# A nanobody against a TusA family sulfurtransferase

The starting design is a 112-residue nanobody that sits against a helix and neighbouring strands of its target, a sulfurtransferase TusA family protein from Micrococcales. All complexes here are computer models, and the binding outcomes are predicted from them, not measured.

Target sequence: MSAETPAGTEPSATGERVLLDNRRIPCAVGLIKAARTIADLESGTVLEIWSRDRFAPMEIPIWAERDGHLATALGRRGRWPTGYYVFEVVKDALPG

Starting nanobody: EVQLVESGGGLVQAGGSLRLSCVASGIGADLYAMAWYRQPPGNERDWVATIVRGRTNYADSVKGRFTVSRDNAKNTLYLQMNSLEPEDTATYYCWDYYNKIWGQGTLVTVSS

Predicted structure:
Amino acid sequence: MSAETPAGTEPSATGERVLLDNRRIPCAVGLIKAARTIADLESGTVLEIWSRDRFAPMEIPIWAERDGHLATALGRRGRWPTGYYVFEVVKDALPG
Amino acid sequence: EVQLVESGGGLVQAGGSLRLSCVASGIGADLYAMAWYRQPPGNERDWVATIVRGRTNYADSVKGRFTVSRDNAKNTLYLQMNSLEPEDTATYYCWDYYNKIWGQGTLVTVSS
């Protein structure tokens, strides 16, 4: 995986990584859970989010930006109908 | 009132390139939070790329080959598709997040 990391990637050097598995819930409920989860994390922690909602690639970055977090879409694991999207949201890491 | 019209699809050989356009019109059309989706034959519409305030994200299957951009003066969203593969065959749709509007789609067929 390291050889395929996009240029300019800034992985969390703290190493803390928390998984939020939202594959079985609608995106609206999933965002509420994401906001609650990330509120309890230290700045710089990576929240990894899994979602089957095809609109998550829009909704997660928009939510993260509003709250000052940096969201990166890592792509989809698996194929339809069991595939899901993976996001990394780094707390308080949005530039600006 | 907002409308999106995609164009630029067609038949192309594997390894080739196409540029898709999505022209937005109507009151409130501003391209602020836009995405490209695609629907392969017999499958669900799936996410390809997103641009929100200039920040872009790409599905893993197209990263490095596809580039989303926009021209605000022309109110047009673009998808540059390079190194096309038969698996890229699909109807491509643009999506406006805030207005919740799809375009009608443009068909891309990639032959081997």

Numbering runs sequentially along each chain, not by an antibody scheme. Binder A35, T50, W95 and Y97 surround M58 on the target helix. Further along it, binder V52 and Y97 meet target I62, and binder R53 forms a salt bridge with target E65. Binder N57 hydrogen-bonds to the backbone of target A73 on a strand. The framework also takes part: binder Y37 and W102 lie against target F55, W47 rests on target P57, and D46 pairs with target R76.

Each variant adds mutations to the incumbent, the best binder so far, and is compared with it.

## The CDR1 and CDR3 rim

D30N, N99K and K100Q together give a predicted loss. None of the original side chains holds a steady contact with the target, yet the variant cannot be placed reliably. The contacts do not explain this result, and the starting design stays.

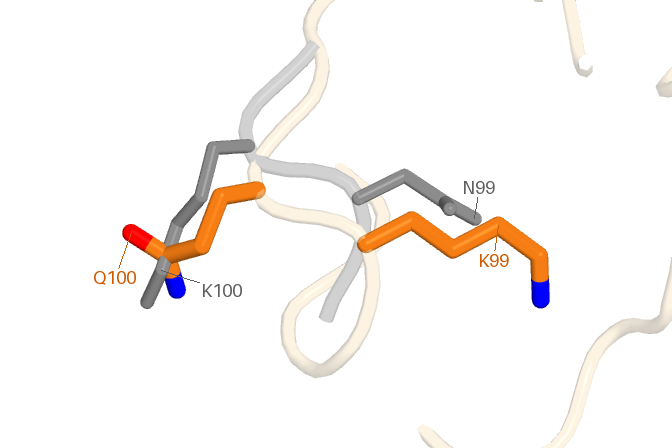
Binder mutations K100Q and N99K, with old side chains gray and new ones orange; target residues, blue in the close-ups, are too distant to be drawn here. Here and below, any dashes link polar atoms that lie close in one sampled model; the text follows the consensus of the predictions, so the two can differ.

G28S with Y98R brings a large predicted loss. Binder G28 has no lasting contact and Y98 only grazes target I62, while the variant has no dependable pose. Losing glycine's flexibility or adding charge near a hydrophobic residue could each be responsible.

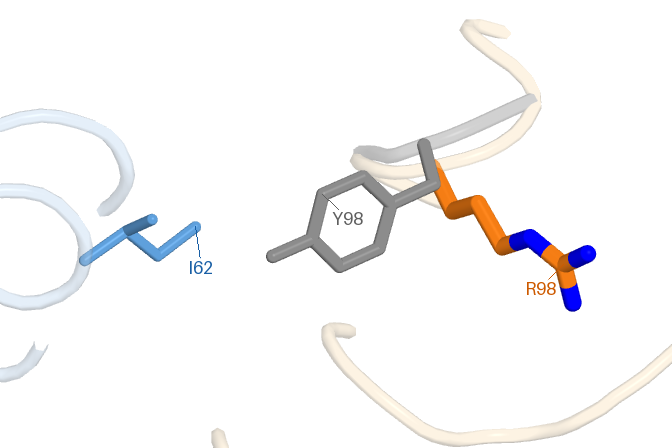
Y98R near target I62, with the variant laid onto the earlier pose.

## Around the target helix

For A35L, N57W and W95L, the outcome is a predicted loss. The mutations replace two of the binder side chains around target M58 and the asparagine that bonds to the target A73 backbone. The new arrangement is uncertain, but leucine may need more room than position 35 offers.

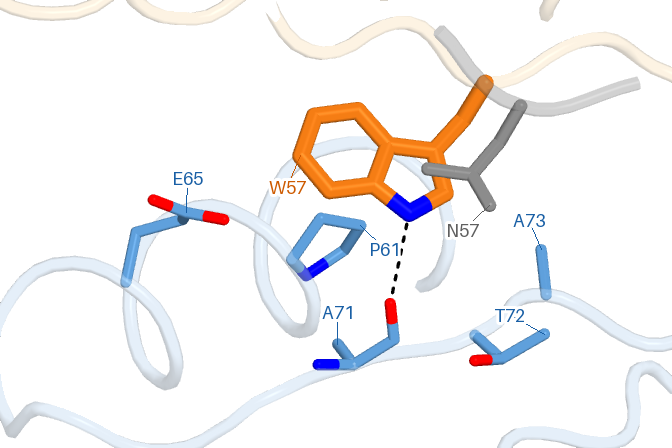
N57W beside target P61, E65, A71, T72 and A73.

A large predicted loss follows A35R, T50M and R55F. Binder A35 and T50 flank target M58 in the incumbent, and R55 leans on target L70. No trustworthy pose emerges. Arginine at 35 is a plausible culprit, since it would put a long, charged side chain against a nonpolar methionine.

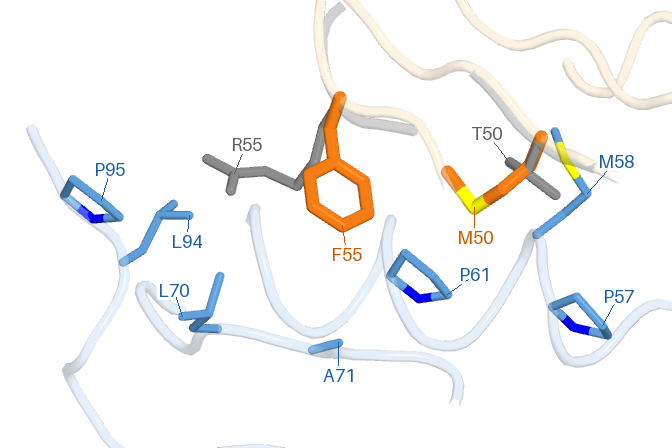
R55F and T50M among target P57, M58, P61, L70, A71, L94 and P95, with the variant laid onto the earlier pose.

A35G and V52M leave predicted binding essentially unchanged. Glycine nearly loses touch with target M58, whereas methionine keeps valine's contact with target I62 and extends to E65. Elsewhere, binder N57 loses its backbone hydrogen bond, and binder R45 comes close to the similarly charged target R54. These effects may cancel, and the starting design remains the incumbent.

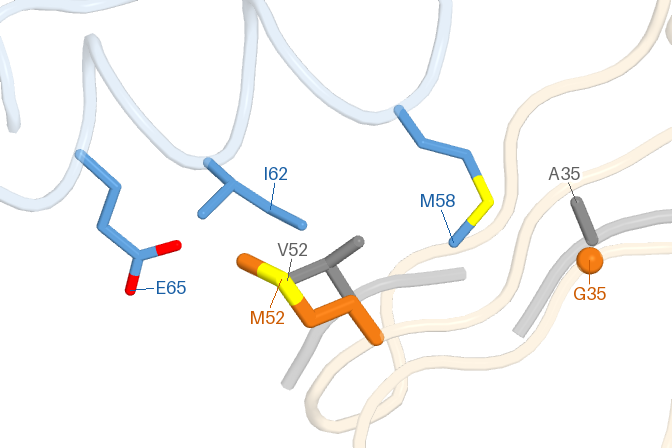
V52M and A35G with target M58, I62 and E65.

Combining V52A, Y58M and Y98M produces a large predicted loss. The two binder tyrosines only brush target A73 and I62, so valine's contact with I62 is the most substantial one at stake. Alanine may cover it too little, although the variant's pose is too uncertain to tell.

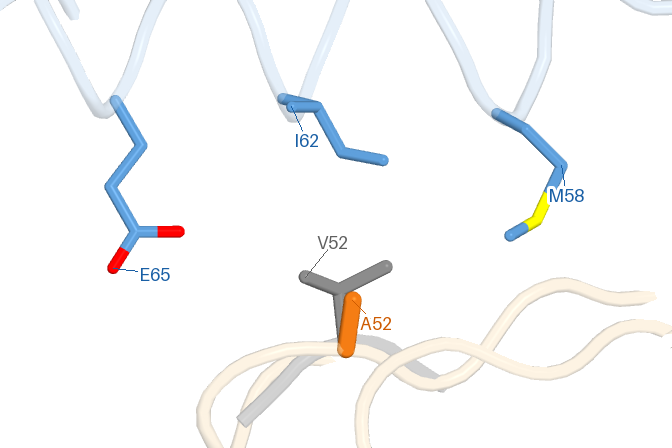
V52A near target M58, I62 and E65, with the variant laid onto the earlier pose.

## Between helix and strand

N57F with Y97W yields a large predicted gain. Phenylalanine gives up the hydrogen bond to target A73 and lies against target P61 and A71, spanning helix and strand. Tryptophan keeps tyrosine's contacts with target M58 and I62 and adds a hydrogen bond to E59, which its ring NH can donate. Binder T50 also gains a bond to the target P57 backbone, and V52 reaches target P61 and E65. Broader coverage of the helix probably helps, though the two mutations cannot be credited separately. Both carry forward in the new incumbent.

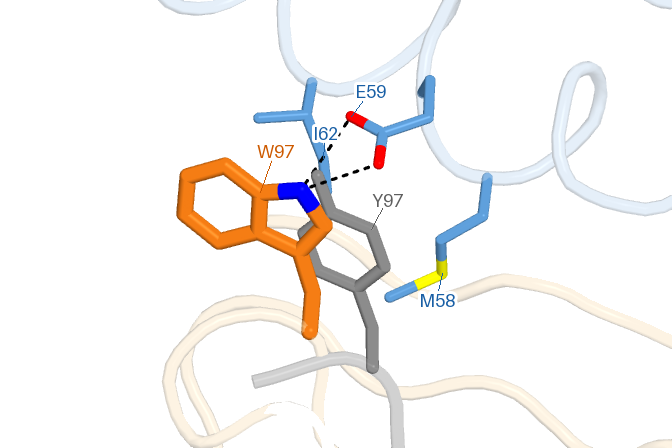
Y97W against target M58, E59 and I62.

With F57R, W97Y and K100R, the result is a large predicted loss, and the pose becomes unreliable. The variant removes the ring on target P61 and A71 as well as the tryptophan bonded to target E59. Those changes seem likelier causes than swapping binder K100, which only skims E59, for another positive residue.

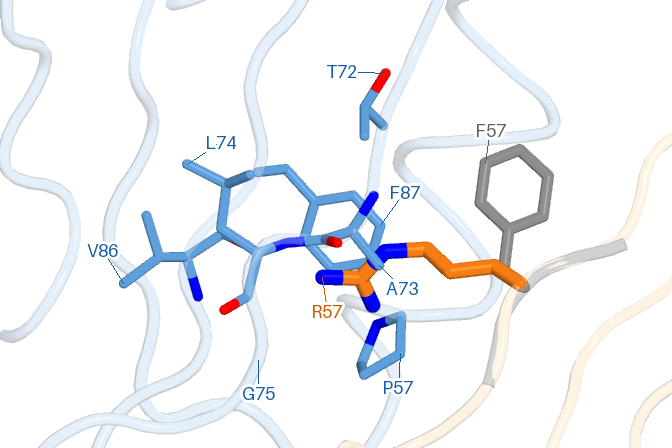
F57R with target P57, T72, A73, L74, G75, V86 and F87, with the variant laid onto the earlier pose.

## The helix face from M58 to R66

A33Y, T50L and W95V deliver a predicted gain. Tyrosine extends position 33 from target I62 to R66. Leucine trades threonine's backbone hydrogen bond for nonpolar contact across target M58, P61 and I62. Valine keeps target M58 but lets go of F55, while binder Y37 now also reaches M58. Binder R55 gains a hydrogen bond to the target A71 backbone, and the salt bridges from binder D46 and R53 disappear. A better fit around the helix may outweigh those charge pairs. All three mutations enter the incumbent.

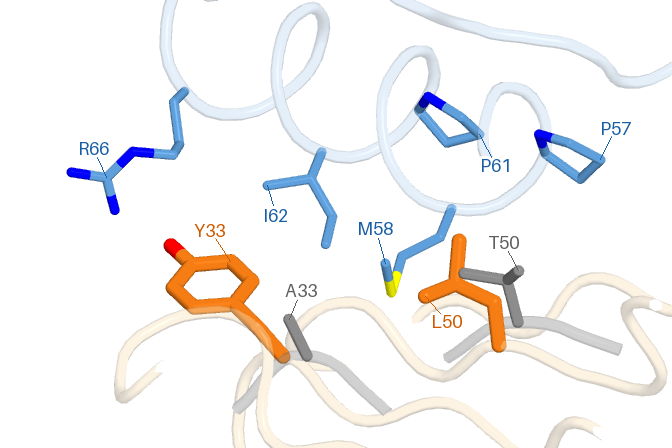
T50L and A33Y with target P57, M58, P61, I62 and R66.

The pair A35I and V52Y causes a large predicted loss. The nanobody adopts a different pose: isoleucine meets target I32 instead of M58, and tyrosine leaves target I62 and E65 for A28 and E59, hydrogen-bonding to the latter. The larger side chains may not fit the original site, and their new contacts do not appear to compensate.

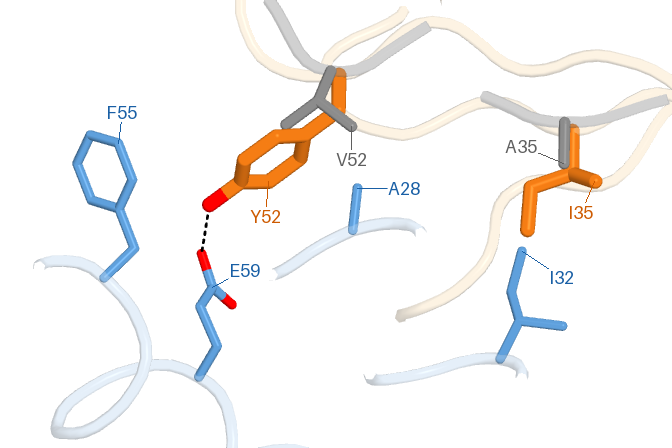
V52Y and A35I with target A28, I32, F55 and E59, with the old binder laid onto the new pose.

Reverting three positions through L50T, F57N and W97Y gives a large predicted loss. Threonine and asparagine recover their bonds to the target P57 and A73 backbones, and binder R53 regains its salt bridge. However, positions 50 and 57 both leave target P61, and tyrosine at 97 lacks tryptophan's hydrogen bond to target E59 and its reach to R66. The restored polar contacts seem a poor exchange for what the larger side chains provide.

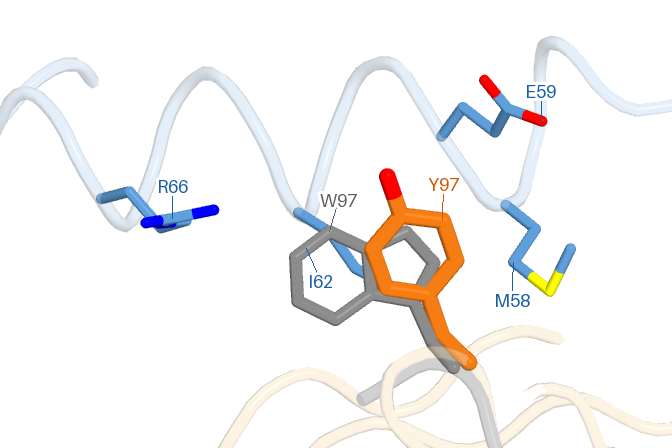
W97Y beside target M58, E59, I62 and R66.

Y33F plus V52R also ends in a large predicted loss. Both positions touch target I62 in the incumbent, and the variant has no well-defined pose. Phenylalanine removes only a hydroxyl, while arginine is the more drastic change. It could in principle pair with target E65, but may sit poorly against the nonpolar I62.

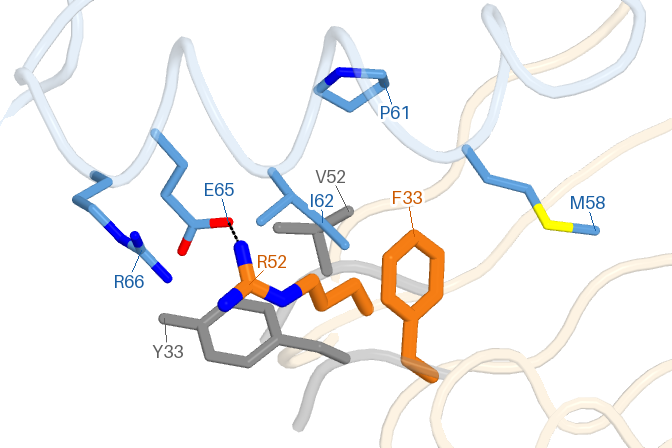
Y33F and V52R with target M58, P61, I62, E65 and R66.

Y33N, L50R and R55W register a large predicted loss and leave the placement in doubt. They remove the ring over target I62 and R66 and the arginine that bonds to the target A71 backbone. They also put a charge where leucine meets target M58, P61 and I62, a patch that offers it no obvious partner.

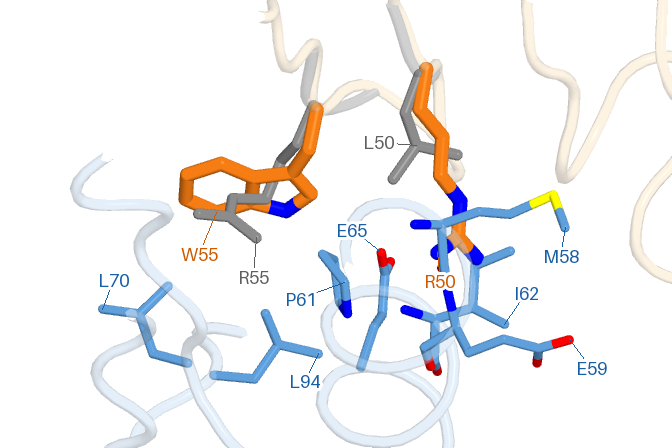
L50R and R55W with target M58, E59, P61, I62, E65, L70 and L94, with the variant laid onto the earlier pose.

## CDR2 and the strand edge

Y33A, L50T and F57Y make a predicted gain. Alanine retains target I62 but not R66. Threonine bonds to the target P57 backbone again while touching M58 and I62. Tyrosine keeps a ring on target P61, contacts A71 and hydrogen-bonds to its backbone, a bond that binder R55 gives up. Binder R53 recovers its salt bridge with target E65, while D46 loses its bond to target Y85.

Tyrosine may suit this spot because it combines a nonpolar face with a hydroxyl, though its effect is not isolated. This variant becomes the incumbent. With positions 33 and 50 back to their starting residues, neither Y33 nor L50 appears essential.

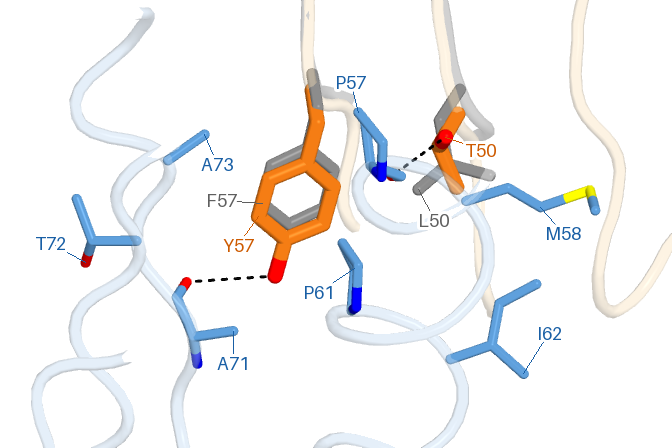
L50T and F57Y with target P57, M58, P61, I62, A71, T72 and A73.

A33T, T50R and Y57N lead to a large predicted loss, without a credible pose. Besides enlarging the residue next to target I62, they replace both side chains that bond to the target P57 and A71 backbones. Arginine at 50 and asparagine at 57 have each featured in an earlier loss, consistent with a poor match to the nonpolar surface around target M58 and P61.

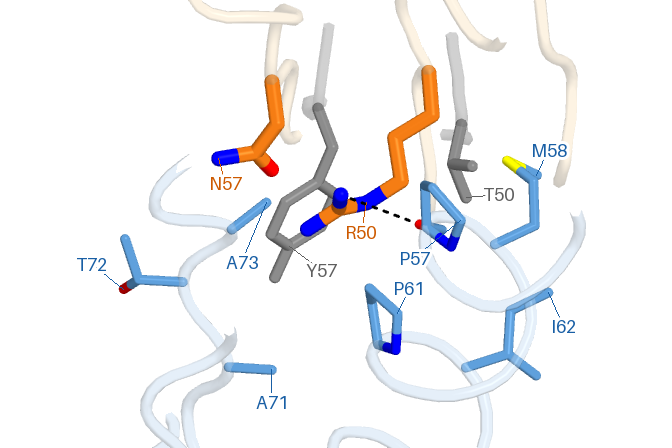
T50R and Y57N with target P57, M58, P61, I62, A71, T72 and A73.

## The hydrophobic centre and its neighbours

The predicted loss from A33K, V95R and W97A is large. Positive charges replace small nonpolar residues beside target I62 and M58, and alanine cannot reproduce tryptophan's reach across M58, I62 and R66 or its bond to E59. Any of these could explain why the variant finds no secure placement.

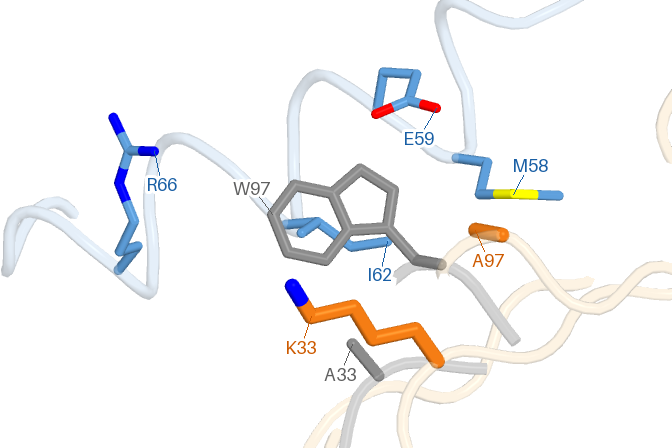
W97A and A33K with target M58, E59, I62 and R66.

T50Y, V52Q and Y57M amount to a large predicted loss, again with an unresolved pose. Tyrosine may crowd the space threonine occupies by target M58, and glutamine brings a polar group toward target I62. Methionine offers neither a ring for target P61 nor a hydroxyl for the A71 backbone.

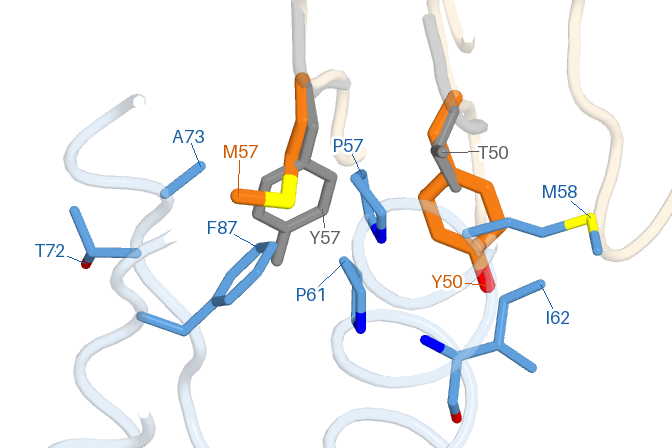
T50Y and Y57M with target P57, M58, P61, I62, T72, A73 and F87, with the variant laid onto the earlier pose.

A33W, V52I and Y57F come out as a large predicted loss. Phenylalanine cannot make tyrosine's bond to target A71, but it served in earlier incumbents and seems unlikely to account for everything. Enlarging both 33 and 52 may crowd target I62, though there is no reliable pose to confirm it.

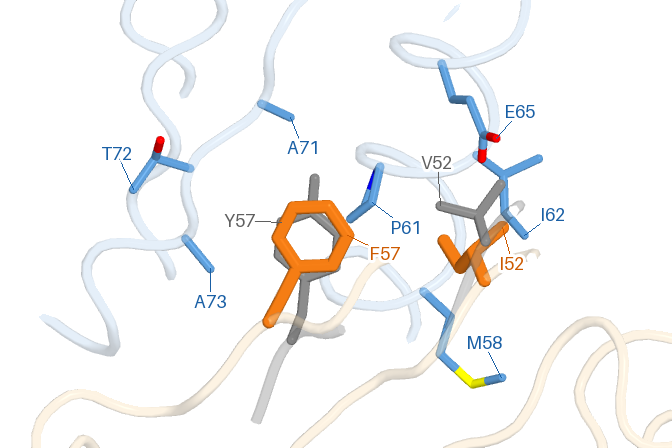
V52I and Y57F with target M58, P61, I62, E65, A71, T72 and A73.

## The whole interface

The best design overall is the incumbent formed by Y33A, L50T and F57Y. It differs from the start only by N57Y, W95V and Y97W, and shows a large predicted gain over it with a confidently modelled interface.

Final nanobody: EVQLVESGGGLVQAGGSLRLSCVASGIGADLYAMAWYRQPPGNERDWVATIVRGRTYYADSVKGRFTVSRDNAKNTLYLQMNSLEPEDTATYYCVDWYNKIWGQGTLVTVSS

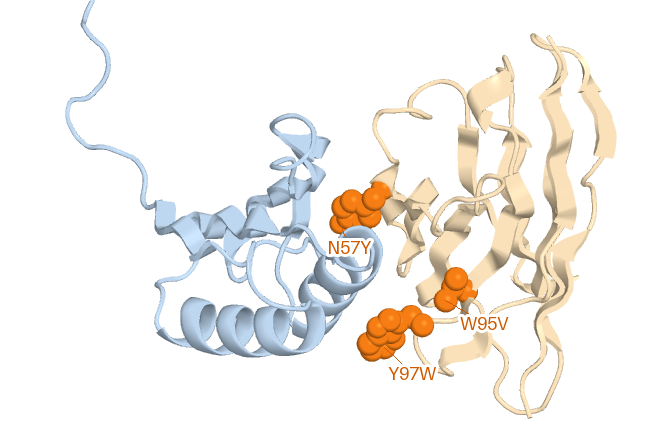
The final complex, with the target pale blue, the binder pale orange and side chains that differ from the start as orange spheres.

The predictions favor a binder that covers target M58, P61 and I62 with uncharged side chains and makes hydrogen bonds around them. At binder position 97 they favor tryptophan, which spans the helix and bonds to target E59. At 57 they favor tyrosine or phenylalanine against target P61, with tyrosine also able to bond to the A71 backbone.

The neighbours are compact in the best model: alanine at 33 and 35, valine at 52 and 95, and threonine at 50, although tyrosine at 33 and leucine at 50 are also accommodated. Binder Y37 and W102 cover target F55, and W47 covers P57. Charges sit at the edges, where binder R53 and R55 pair with target E65 and binder E44 with target R54.

The predictions disfavor positive charge at 33, 35, 50, 52, 57 or 95, anything larger than alanine at 35, and replacing the tryptophan at 97 with something smaller. Because every variant combines mutations, these preferences are inferred from the pattern across variants.